Researcher: This site asks a binder to solve two problems at once. There is greasy surface to cover, on strands and helices that water would otherwise touch, and there are lysines around it whose positive charge has to be matched or at least tolerated. The target is a non-specific protein-tyrosine kinase from Bacillaceae, and the binder is a 63-residue minibinder.

Target sequence: MDLKGLKKKLFKRKDIVIDNPLVTFNQPASKISEQYRTIRTNLKFSSFDQYHKTLLITSPVGGEGKSITIANLGISMTQQGQRVLIVDANLRNPNLHHIFKMDNSLGLSSILTGRSVLEGTVSQTDISKLEVLTSGPIPHNPTELLGSHSMRKLINKMIENYDVILFDSAPVLEVADTTVIANQCEAVVLVLDYGHTENQDAIEAKRVLEFANAKVVGAVINKAG
Starting binder: MEIPEPQFVDFEKYASPEIQKKLRKIKKILKKLKKEVKDKDKELFEFVSYLLYVVSLILDMTV

Modelled complex:
């Protein structure tokens, strides 16, 4: 195997995800950034008469751009003056620490297993009012941890300290983890990839979430160039 | 540049039977238009295909 070719493949994939994923911060006047601000506005009006603090961002299957969507949406919310916590609850395949270029040796799983506390585990970002709780080490029992009493206590503590909490999670149709989290969030948004996410998978994901008594308020459709 | 362009669809805005009925008519028009512009105008074909995808998604997700 050509080592130079392998590095090129890995870096191109990471470059697409990592180099410029935070468009709302790096290019706030761009068309893409305006679209995230529009999404922020629409979520506020479509939810209810009062602010919702907990929002789950998920997808039917993998590869729809969930983590990029969450990161840019969270940044746009801070630009409206909100204190935002982004939480990587995709304990099996975490990605937020790559997007924000931060350490993941402690995170959500560390808090849920009693090895750390929220205040000492949350990562600061260069973006004012934006903090990130990464996933932490991959645990043996992700679904059980996400459904635990410790998780419910942790969410209540997050609500006391932040204006908005955004959860990234595993794809709905791949594991039970997301439906367990979705029941604990006030609203759910699906992320879909035009050209890749079949409508049947989006329909099934919405059905599964609603059967778990989660409120699916809409979808973000990602479209490449 | 590989950052996708996001568009939000608010499911509750399209739930009324009157809007649903109009969207089904629009879907039929978009299907015909997609066929008419195929192999004639690549940019228009791609735009119509996207509109058809969005309208179809809305109809399927608000049932």
């Amino acid at each position: 195997m050509d080592l130079k070719g392998l590095k090129k493949k890995l870096f191109k994939r990471k470059d697409i995800v990592i180099d410029n994923p935070l468009v709302t911060f790096n290019q706030p006047a761009s068309k893409i950034s305006e679209q995230y601000r529009t999404i922020r506005t629409n979520l506020k009006f479509s939810s209810f008469d009062q602010y919702h603090k907990t929002l789950l961002i998920t997808s039917p299957v993998g590869g729809e751009g969930k983590s990029i969507t969450i990161a840019n949406l969270g940044i746009s919310m801070t630009q409206q003056g909100q204190r935002v916590l982004i939480v990587d609850a995709n304990l099996r395949n975490p990605n937020l620490h790559h997007i924000f270029k931060m350490d993941n040796s402690l995170g959500l799983s560390s808090i849920l297993t009693g090895r750390s506390v929220l205040e000492g585990t949350v990562s600061q970002t260069d973006i004012s009012k934006l903090e990130v709780l990464t996933s932490g080490p991959i645990p043996h029992n992700p679904t059980e941890l996400l459904g635990s009493h410790s998780m419910r206590k942790l969410i209540n503590k997050m609500i006391e300290n932040y204006d908005v909490i955004l959860f990234d999670s595993a794809p709905v149709l791949e594991v039970a983890d997301t439906t367990v989290i979705a029941n604990q969030c006030e609203a759910v948004v699906l992320v879909l990839d035009y050209g890749h996410t079949e409508n049947q998978d989006a329909i099934e994901a919405k059905r599964v979430l609603e059967f778990a008594n989660a409120k699916v308020v809409g979808a973000v459709i990602n479209k490449a160039g | 540049m590989e950052i996708p362009e996001p568009q939000f669809v608010d499911f509750e805005k399209y739930a009324s039977p009157e809007i649903q009925k109009k969207l089904r008519k629009i879907k039929k028009i978009l299907k015909k238009l997609k066929k008419e512009v195929k192999d004639k105008d690549k940019e228009l074909f791609e735009f119509v295909s996207y509109l058809l995808y969005v309208v179809s998604l809305i109809l399927d997700m608000t049932v």

What holds the starting design in place?

Modeller: Mostly its first strand, which pairs backbone to backbone with the target's I221 and A219. Binder F8 sits over the target's I39, L43 and V189, and F11, at the start of helix 1, covers V216 to A219 and K206. On helix 3, Y50, Y53, L57 and M61 cover more of the target, while E5 in the N-terminal loop forms a salt bridge with the target's K31. All of this, binding strength included, is computed from modelled structures, and no experiment has tested it. Each design starts from the current lead and replaces it only if predicted to be better.

Researcher: First design: E12Y on helix 1, with L57H and D60M on helix 3. What happens?

Modeller: It is predicted to bind much more weakly, so the lead stays. The model finds no reliable placement for the new side chains, so there are no new contacts to read. In the lead, L57 covers the target's L192 and I221, and D60 rests on I203. Histidine is more polar than leucine, which may suit that greasy spot poorly, but three swaps came together.

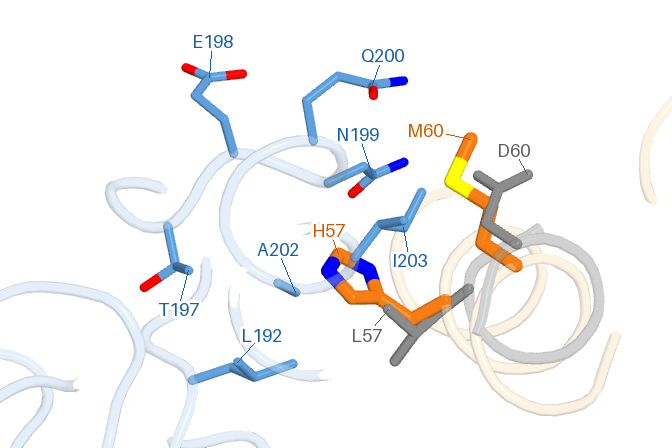
Binder swaps L57H and D60M, shown with target residues including L192, N199 and I203 (old side chains gray, new ones orange, target blue). The close-ups each come from a single predicted structure, whose polar contacts are dashed; the discussion ignores those that don't recur across predictions.

Researcher: Next, E12Y again, now with M61Y near the end of helix 3?

Modeller: This design is expected to be a weaker binder than the lead. Y12 gains contact with the target's S47, F48 and V217, where E12 had only grazed K215. M61 had covered A202 and I203; Y61 leaves both for L190 and V216, though it still touches K206. Binder F11 also loses K206, and L57 loses I221. Perhaps the bulkier ring at 61 disturbs its neighbours, so new contacts do not make up for old ones.

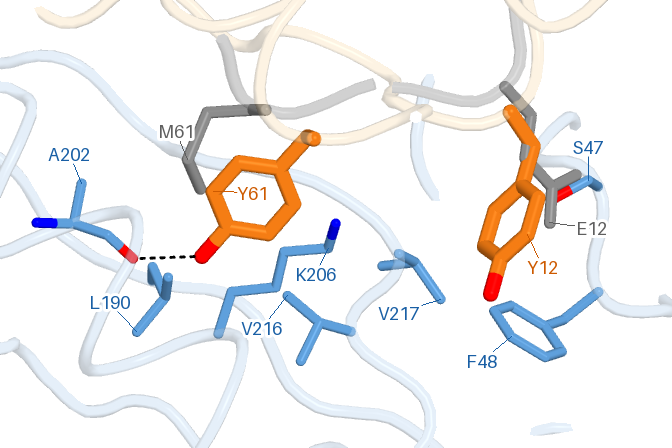
Binder swaps M61Y and E12Y near target residues S47, F48, A202, K206 and V217.

Researcher: What about F8I in the first strand, together with Y53W on helix 3?

Modeller: Binding is predicted to be impaired. I8 still reaches the target's I39, N42 and L43 but gives up V189, G218 and A219, gaining only V220. W53 looks well placed, touching L192, Y194 and I221 and hydrogen bonding to N199. The likelier cost is at position 8, where isoleucine is smaller than phenylalanine and covers less, though the pair was not separated.

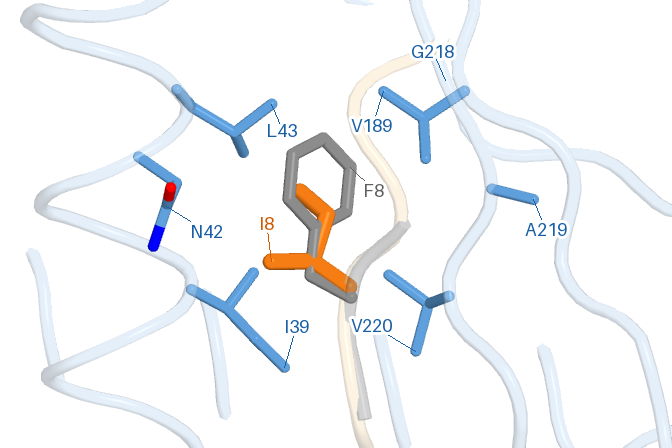
Binder swap F8I beside target residues I39, L43, V189, A219 and V220.

Researcher: Then V9S in the strand, E12K on helix 1 and Y53F on helix 3?

Modeller: Much less likely to bind than the lead, by the model. S9 keeps its backbone pairing with the target's A219 but no longer covers I221. F53 and the unchanged Y50 lose I221 as well, while K12 only brushes S47 and F48. A small polar serine probably leaves greasy I221 poorly covered, though all three swaps may contribute.

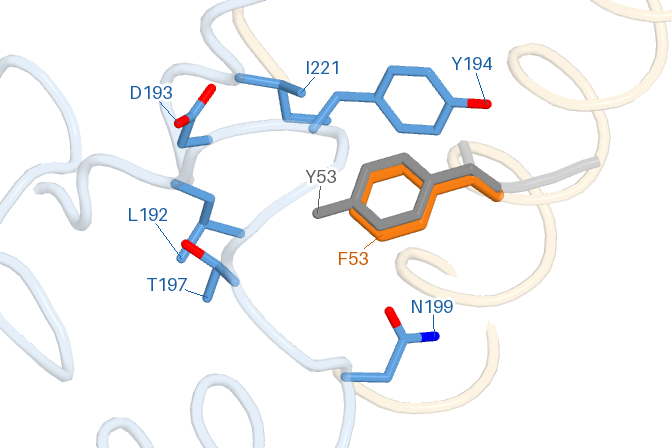
Binder swap Y53F near target residues Y194, N199 and I221.

Researcher: F11K at the start of helix 1, plus Y50F on helix 3?

Modeller: The model expects a far weaker binder. F11 had covered the target's K206 and V216 to A219. K11 loses that cover and sits close to K206, although it does form a salt bridge with the target's E210. F50 keeps Y194 and K223 but drops I221. Putting a positive charge beside K206, in place of a greasy ring, is a reasonable suspect.

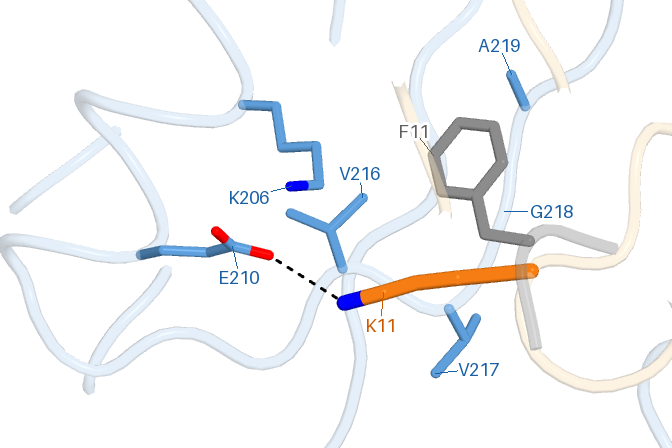
Binder swap F11K with target residues K206, E210, V217 and G218.

Researcher: Now the N-terminal end: E5R and P6A, with L57M on helix 3.

Modeller: No real change in predicted binding, so the lead is kept. R5 gives up the salt bridge with the target's K31, but binder E2 picks one up. A6 touches only Y36, where P6 had also covered Q35 and I39, and M57 keeps both of L57's contacts, L192 and I221. E2 taking over the charge pairing may offset part of the loss.

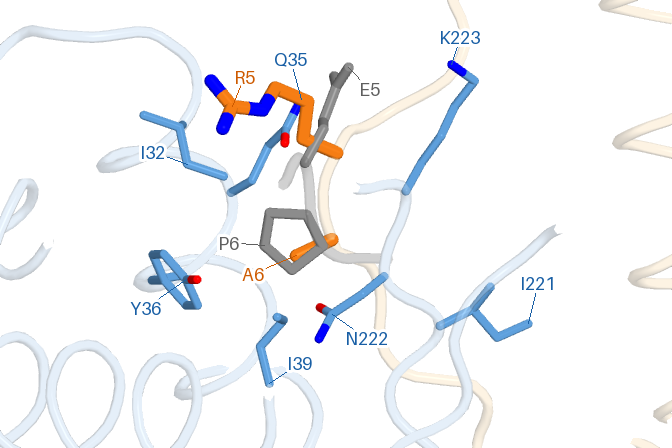
Binder swaps P6A and E5R beside target residues Q35, Y36, I39 and K223.

Researcher: P6V and Q7E in the strand, and V37A on helix 2?

Modeller: Predicted to bind about as well as the current lead. V6 keeps the target's Q35, Y36 and I39, adds V220, and its backbone hydrogen bonds to Q35. E7 retains the backbone pairing with I221, and residue 37 has no steady contact with the target in either form. Little is lost, which fits the flat result.

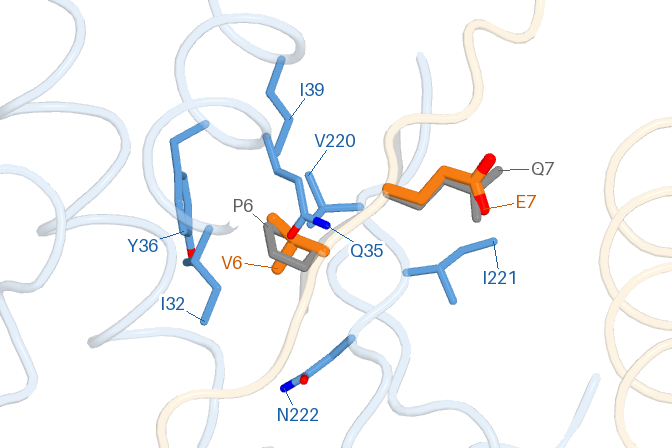
Binder swaps P6V and Q7E near target residues Q35, Y36, I39 and I221.

Researcher: E2D in the loop and L57V on helix 3?

Modeller: Again level with the lead, by the model. V57 still covers the target's L192 and I221, and residue 2 makes only glancing contact before and after. Y50 loses I221 while V54 gains it. Valine is smaller than leucine but just as greasy, which may be enough here.

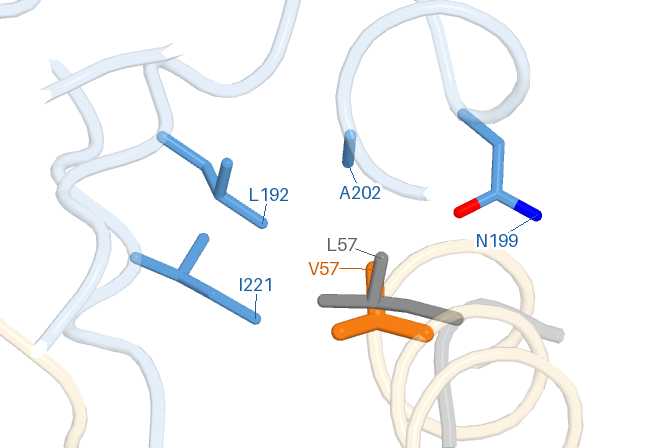
Binder swap L57V with target residues L192, N199, A202 and I221.

Researcher: P6F in the strand, with S56R on helix 3?

Modeller: That pair is predicted to leave binding roughly unchanged. F6 moves off the target's Q35 side chain and I39, keeps Y36, and reaches I32, N222 and A224. Binder I3 gives up P21, V23 and I32 for K223. R56 only grazes N199, as S56 did. The gains and losses around F6 may simply cancel.

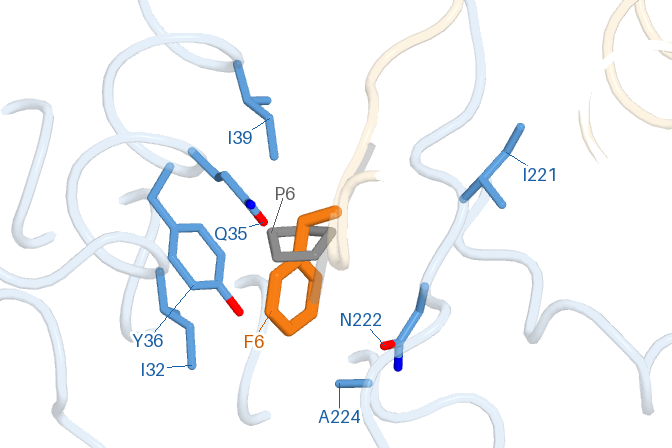
Binder swap P6F among target residues I32, Y36, N222 and A224.

Researcher: E12L on helix 1, and Y50W with S56G on helix 3?

Modeller: Weaker than the lead, the model predicts. L12 gains the target's S47, F48 and V217. W50 touches the same three residues as Y50, namely Y194, I221 and K223, but the backbone hydrogen bond from residue 50 to Y194 is gone. G56 loses a marginal contact with N199. These contacts do not clearly explain the drop.

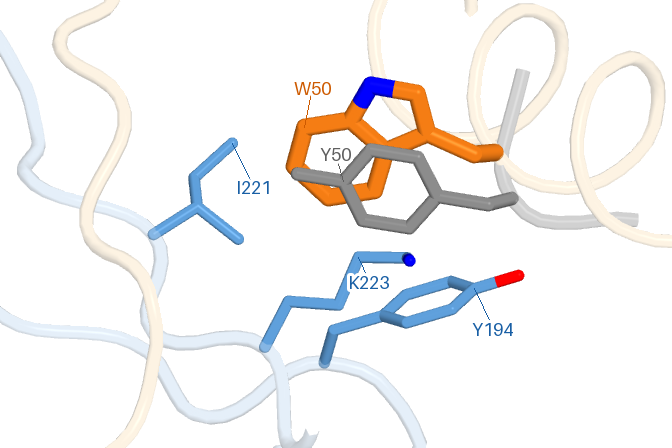
Binder swap Y50W beside target residues Y194, I221 and K223.

Researcher: F11Y and Y50I?

Modeller: Binding is predicted to be severely impaired. Neither new side chain can be placed reliably, so only the old contacts can be discussed: F11 on the target's K206 and V216 to A219, and Y50 on Y194, I221 and K223. Tyrosine adds a polar group to a mostly greasy spot, and isoleucine removes a ring. Either could hurt, and the design cannot say which.

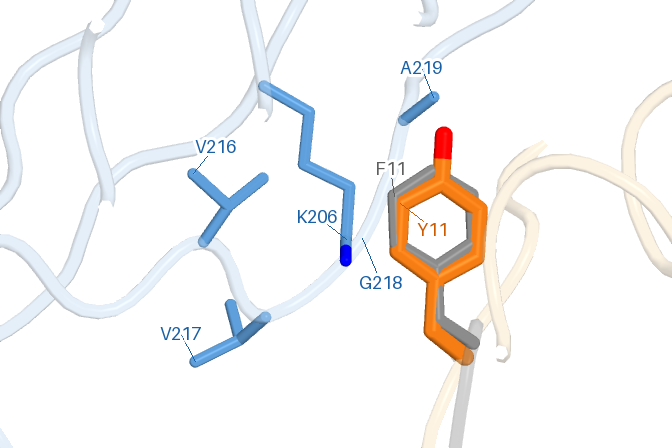
Binder swap F11Y near target residues K206, V216, V217 and A219.

Researcher: F8P and V9D, side by side in the strand?

Modeller: The lead is expected to be by far the stronger binder. This design has no dependable pose either. In the lead, F8 covers the target's I39, L43 and V189, while V9 covers I221 and pairs with A219 through its backbone. Proline fits poorly in a paired strand and aspartate brings charge to a greasy residue, so both are plausible culprits.

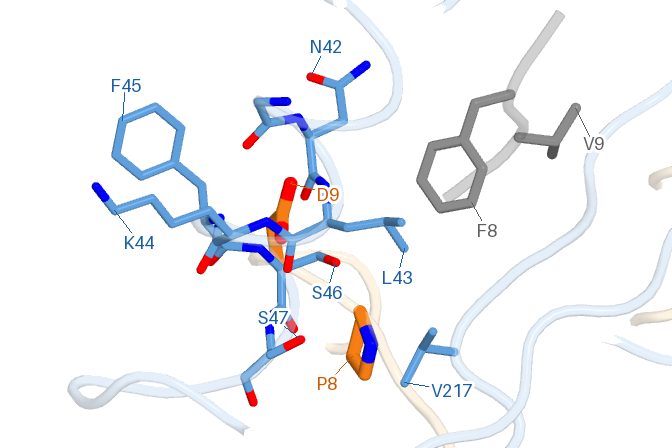
Binder swaps F8P and V9D laid onto the earlier design's pose, with target residues including N42, L43, S46 and V217.

Researcher: V9Y and D10A in the strand, and V54I on helix 3?

Modeller: The computed binding is about the same, and the lead stands. Y9 keeps both the backbone pairing with the target's A219 and the cover over I221. A10 has only light contact, as D10 did. I54 now covers I221, while Y50 lets go of it. Tyrosine's large ring can evidently still cover I221 in the model.

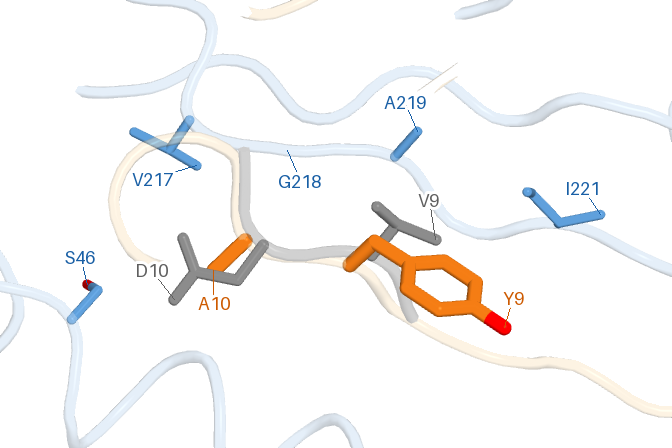
Binder swaps V9Y and D10A with target residues S46, V217, A219 and I221.

Researcher: P4Y and E5Y in the loop, with F8L in the strand?

Modeller: Predicted to bind more weakly. Y4 adds the target's G65 and A224 to N222. Y5 gains I32 and G225 but loses the salt bridge with K31. L8 keeps I39, N42 and L43 and drops V189, G218 and A219. The lost charge pairing and the smaller side chain at 8 could each matter; the design does not separate them.

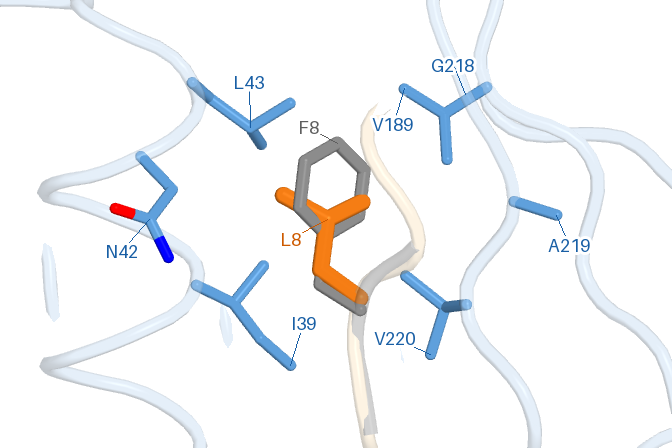
Binder swap F8L beside target residues I39, L43, V189, G218 and A219.

Researcher: I3T in the loop, F11M on helix 1 and Y53F on helix 3?

Modeller: By the model, this one is less likely to bind than the lead. T3 hydrogen bonds to the backbone of the target's N20 but no longer touches P21. M11 keeps V217 and G218, losing K206, V216 and A219. F53 holds all of Y53's contacts. Methionine lacks the flat ring of phenylalanine, and may cover this patch less fully.

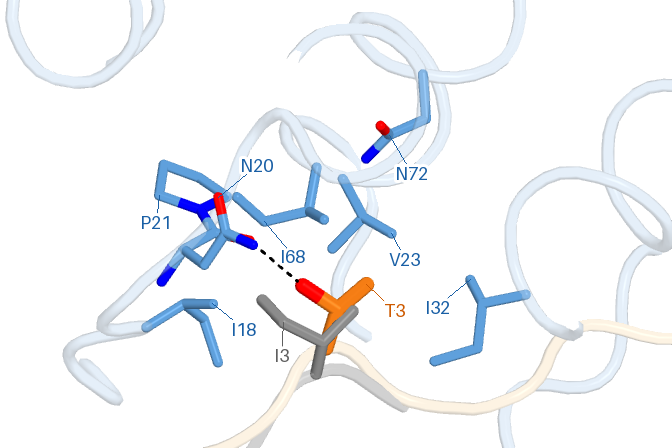
Binder swap I3T near target residues N20, P21, V23 and I32.

Researcher: P6V and F8L together?

Modeller: This design is predicted to improve binding, and it becomes the current lead. V6 keeps the target's Q35, Y36 and I39, and its backbone hydrogen bonds to Q35. L8 again covers only I39, N42 and L43. Nearby, binder E2 forms a salt bridge with K31, I3 moves to K223, and E5 now touches I32. The new charge pairing may help, but the gain belongs to the pair, since each swap had appeared before only in designs that did not win.

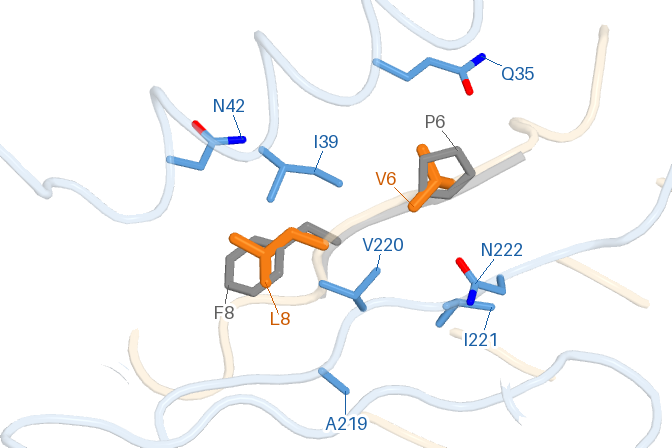
Binder swaps F8L and P6V among target residues Q35, I39, N42 and A219.

Researcher: From that lead, V6H and Q7V in the strand, and D60N on helix 3?

Modeller: A weaker binder is expected, so V6 and L8 stay. H6 keeps the target's Y36 and gains a hydrogen bond to N222, but no longer covers Q35 or I39. V7 holds the backbone pairing with I221, and N60 still rests on I203. Histidine is more polar than valine, which may suit I39 less well.

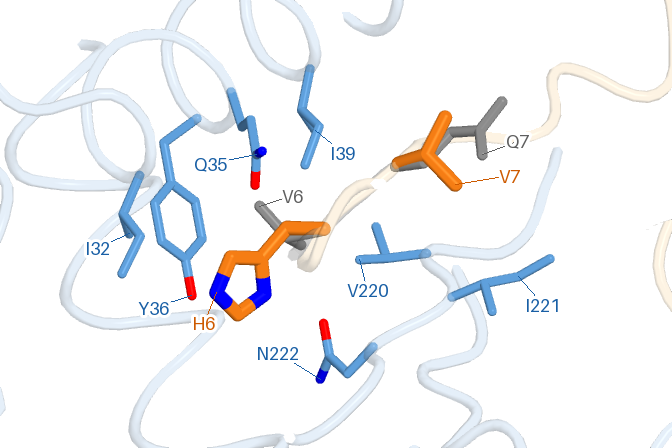
Binder swaps V6H and Q7V near target residues Q35, Y36, I39 and N222.

Researcher: E5Q in the loop, L8F in the strand and K32I on helix 2?

Modeller: Predicted to bind more tightly, and it takes over as the current lead. F8 regains the target's V189, G218 and A219 while keeping I39, N42 and L43, and it adds S46 and V220. Q5 keeps every contact E5 had in the previous lead, and residue 32 has no steady contact either way. Phenylalanine's larger greasy surface is the likeliest contributor, though the three swaps were not tested apart.

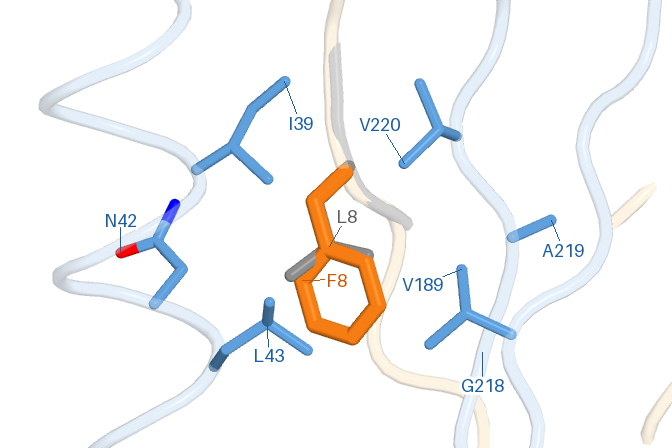
Binder swap L8F with target residues I39, L43, V189, A219 and V220.

Researcher: So where does that leave the sequence?

Modeller: The last design is the overall best, and the model ranks it above the start. It differs there by E5Q, P6V and K32I, with F8 back in place.

Final binder: MEIPQVQFVDFEKYASPEIQKKLRKIKKILKILKKEVKDKDKELFEFVSYLLYVVSLILDMTV

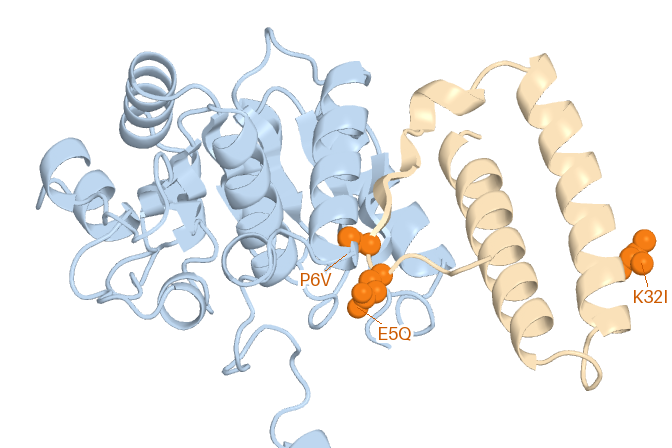
The whole final complex, with the target in pale blue, the binder in pale orange and the side chains that differ from the start as orange spheres.

Researcher: What does this target want from a binder?

Modeller: The predictions favor a greasy first strand and helix 3, with charge kept to the edges. At position 8, phenylalanine covers the most surface; leucine can serve in the right company, while isoleucine and proline appeared only in losing designs. Position 11 also seems to want phenylalanine, since lysine, tyrosine and methionine all came with losses, though never alone. Position 9 accepts valine or tyrosine over the target's I221, but serine and aspartate are best avoided.

Position 6 tolerates proline, valine, alanine or phenylalanine, with histidine doubtful. At 57, leucine, methionine and valine all serve, and histidine is a risk. Tyrosines at 50 and 53 and methionine at 61 are the safer choices, because every design that changed them lost ground, though other swaps were always present.

Near the target's K31, a negative charge looks useful, and E2 can supply it when residue 5 does not. Avoid a positive charge beside K206. Position 12 carries a warning: tyrosine and leucine there gained contacts in designs that still lost, so more contact does not by itself mean stronger predicted binding.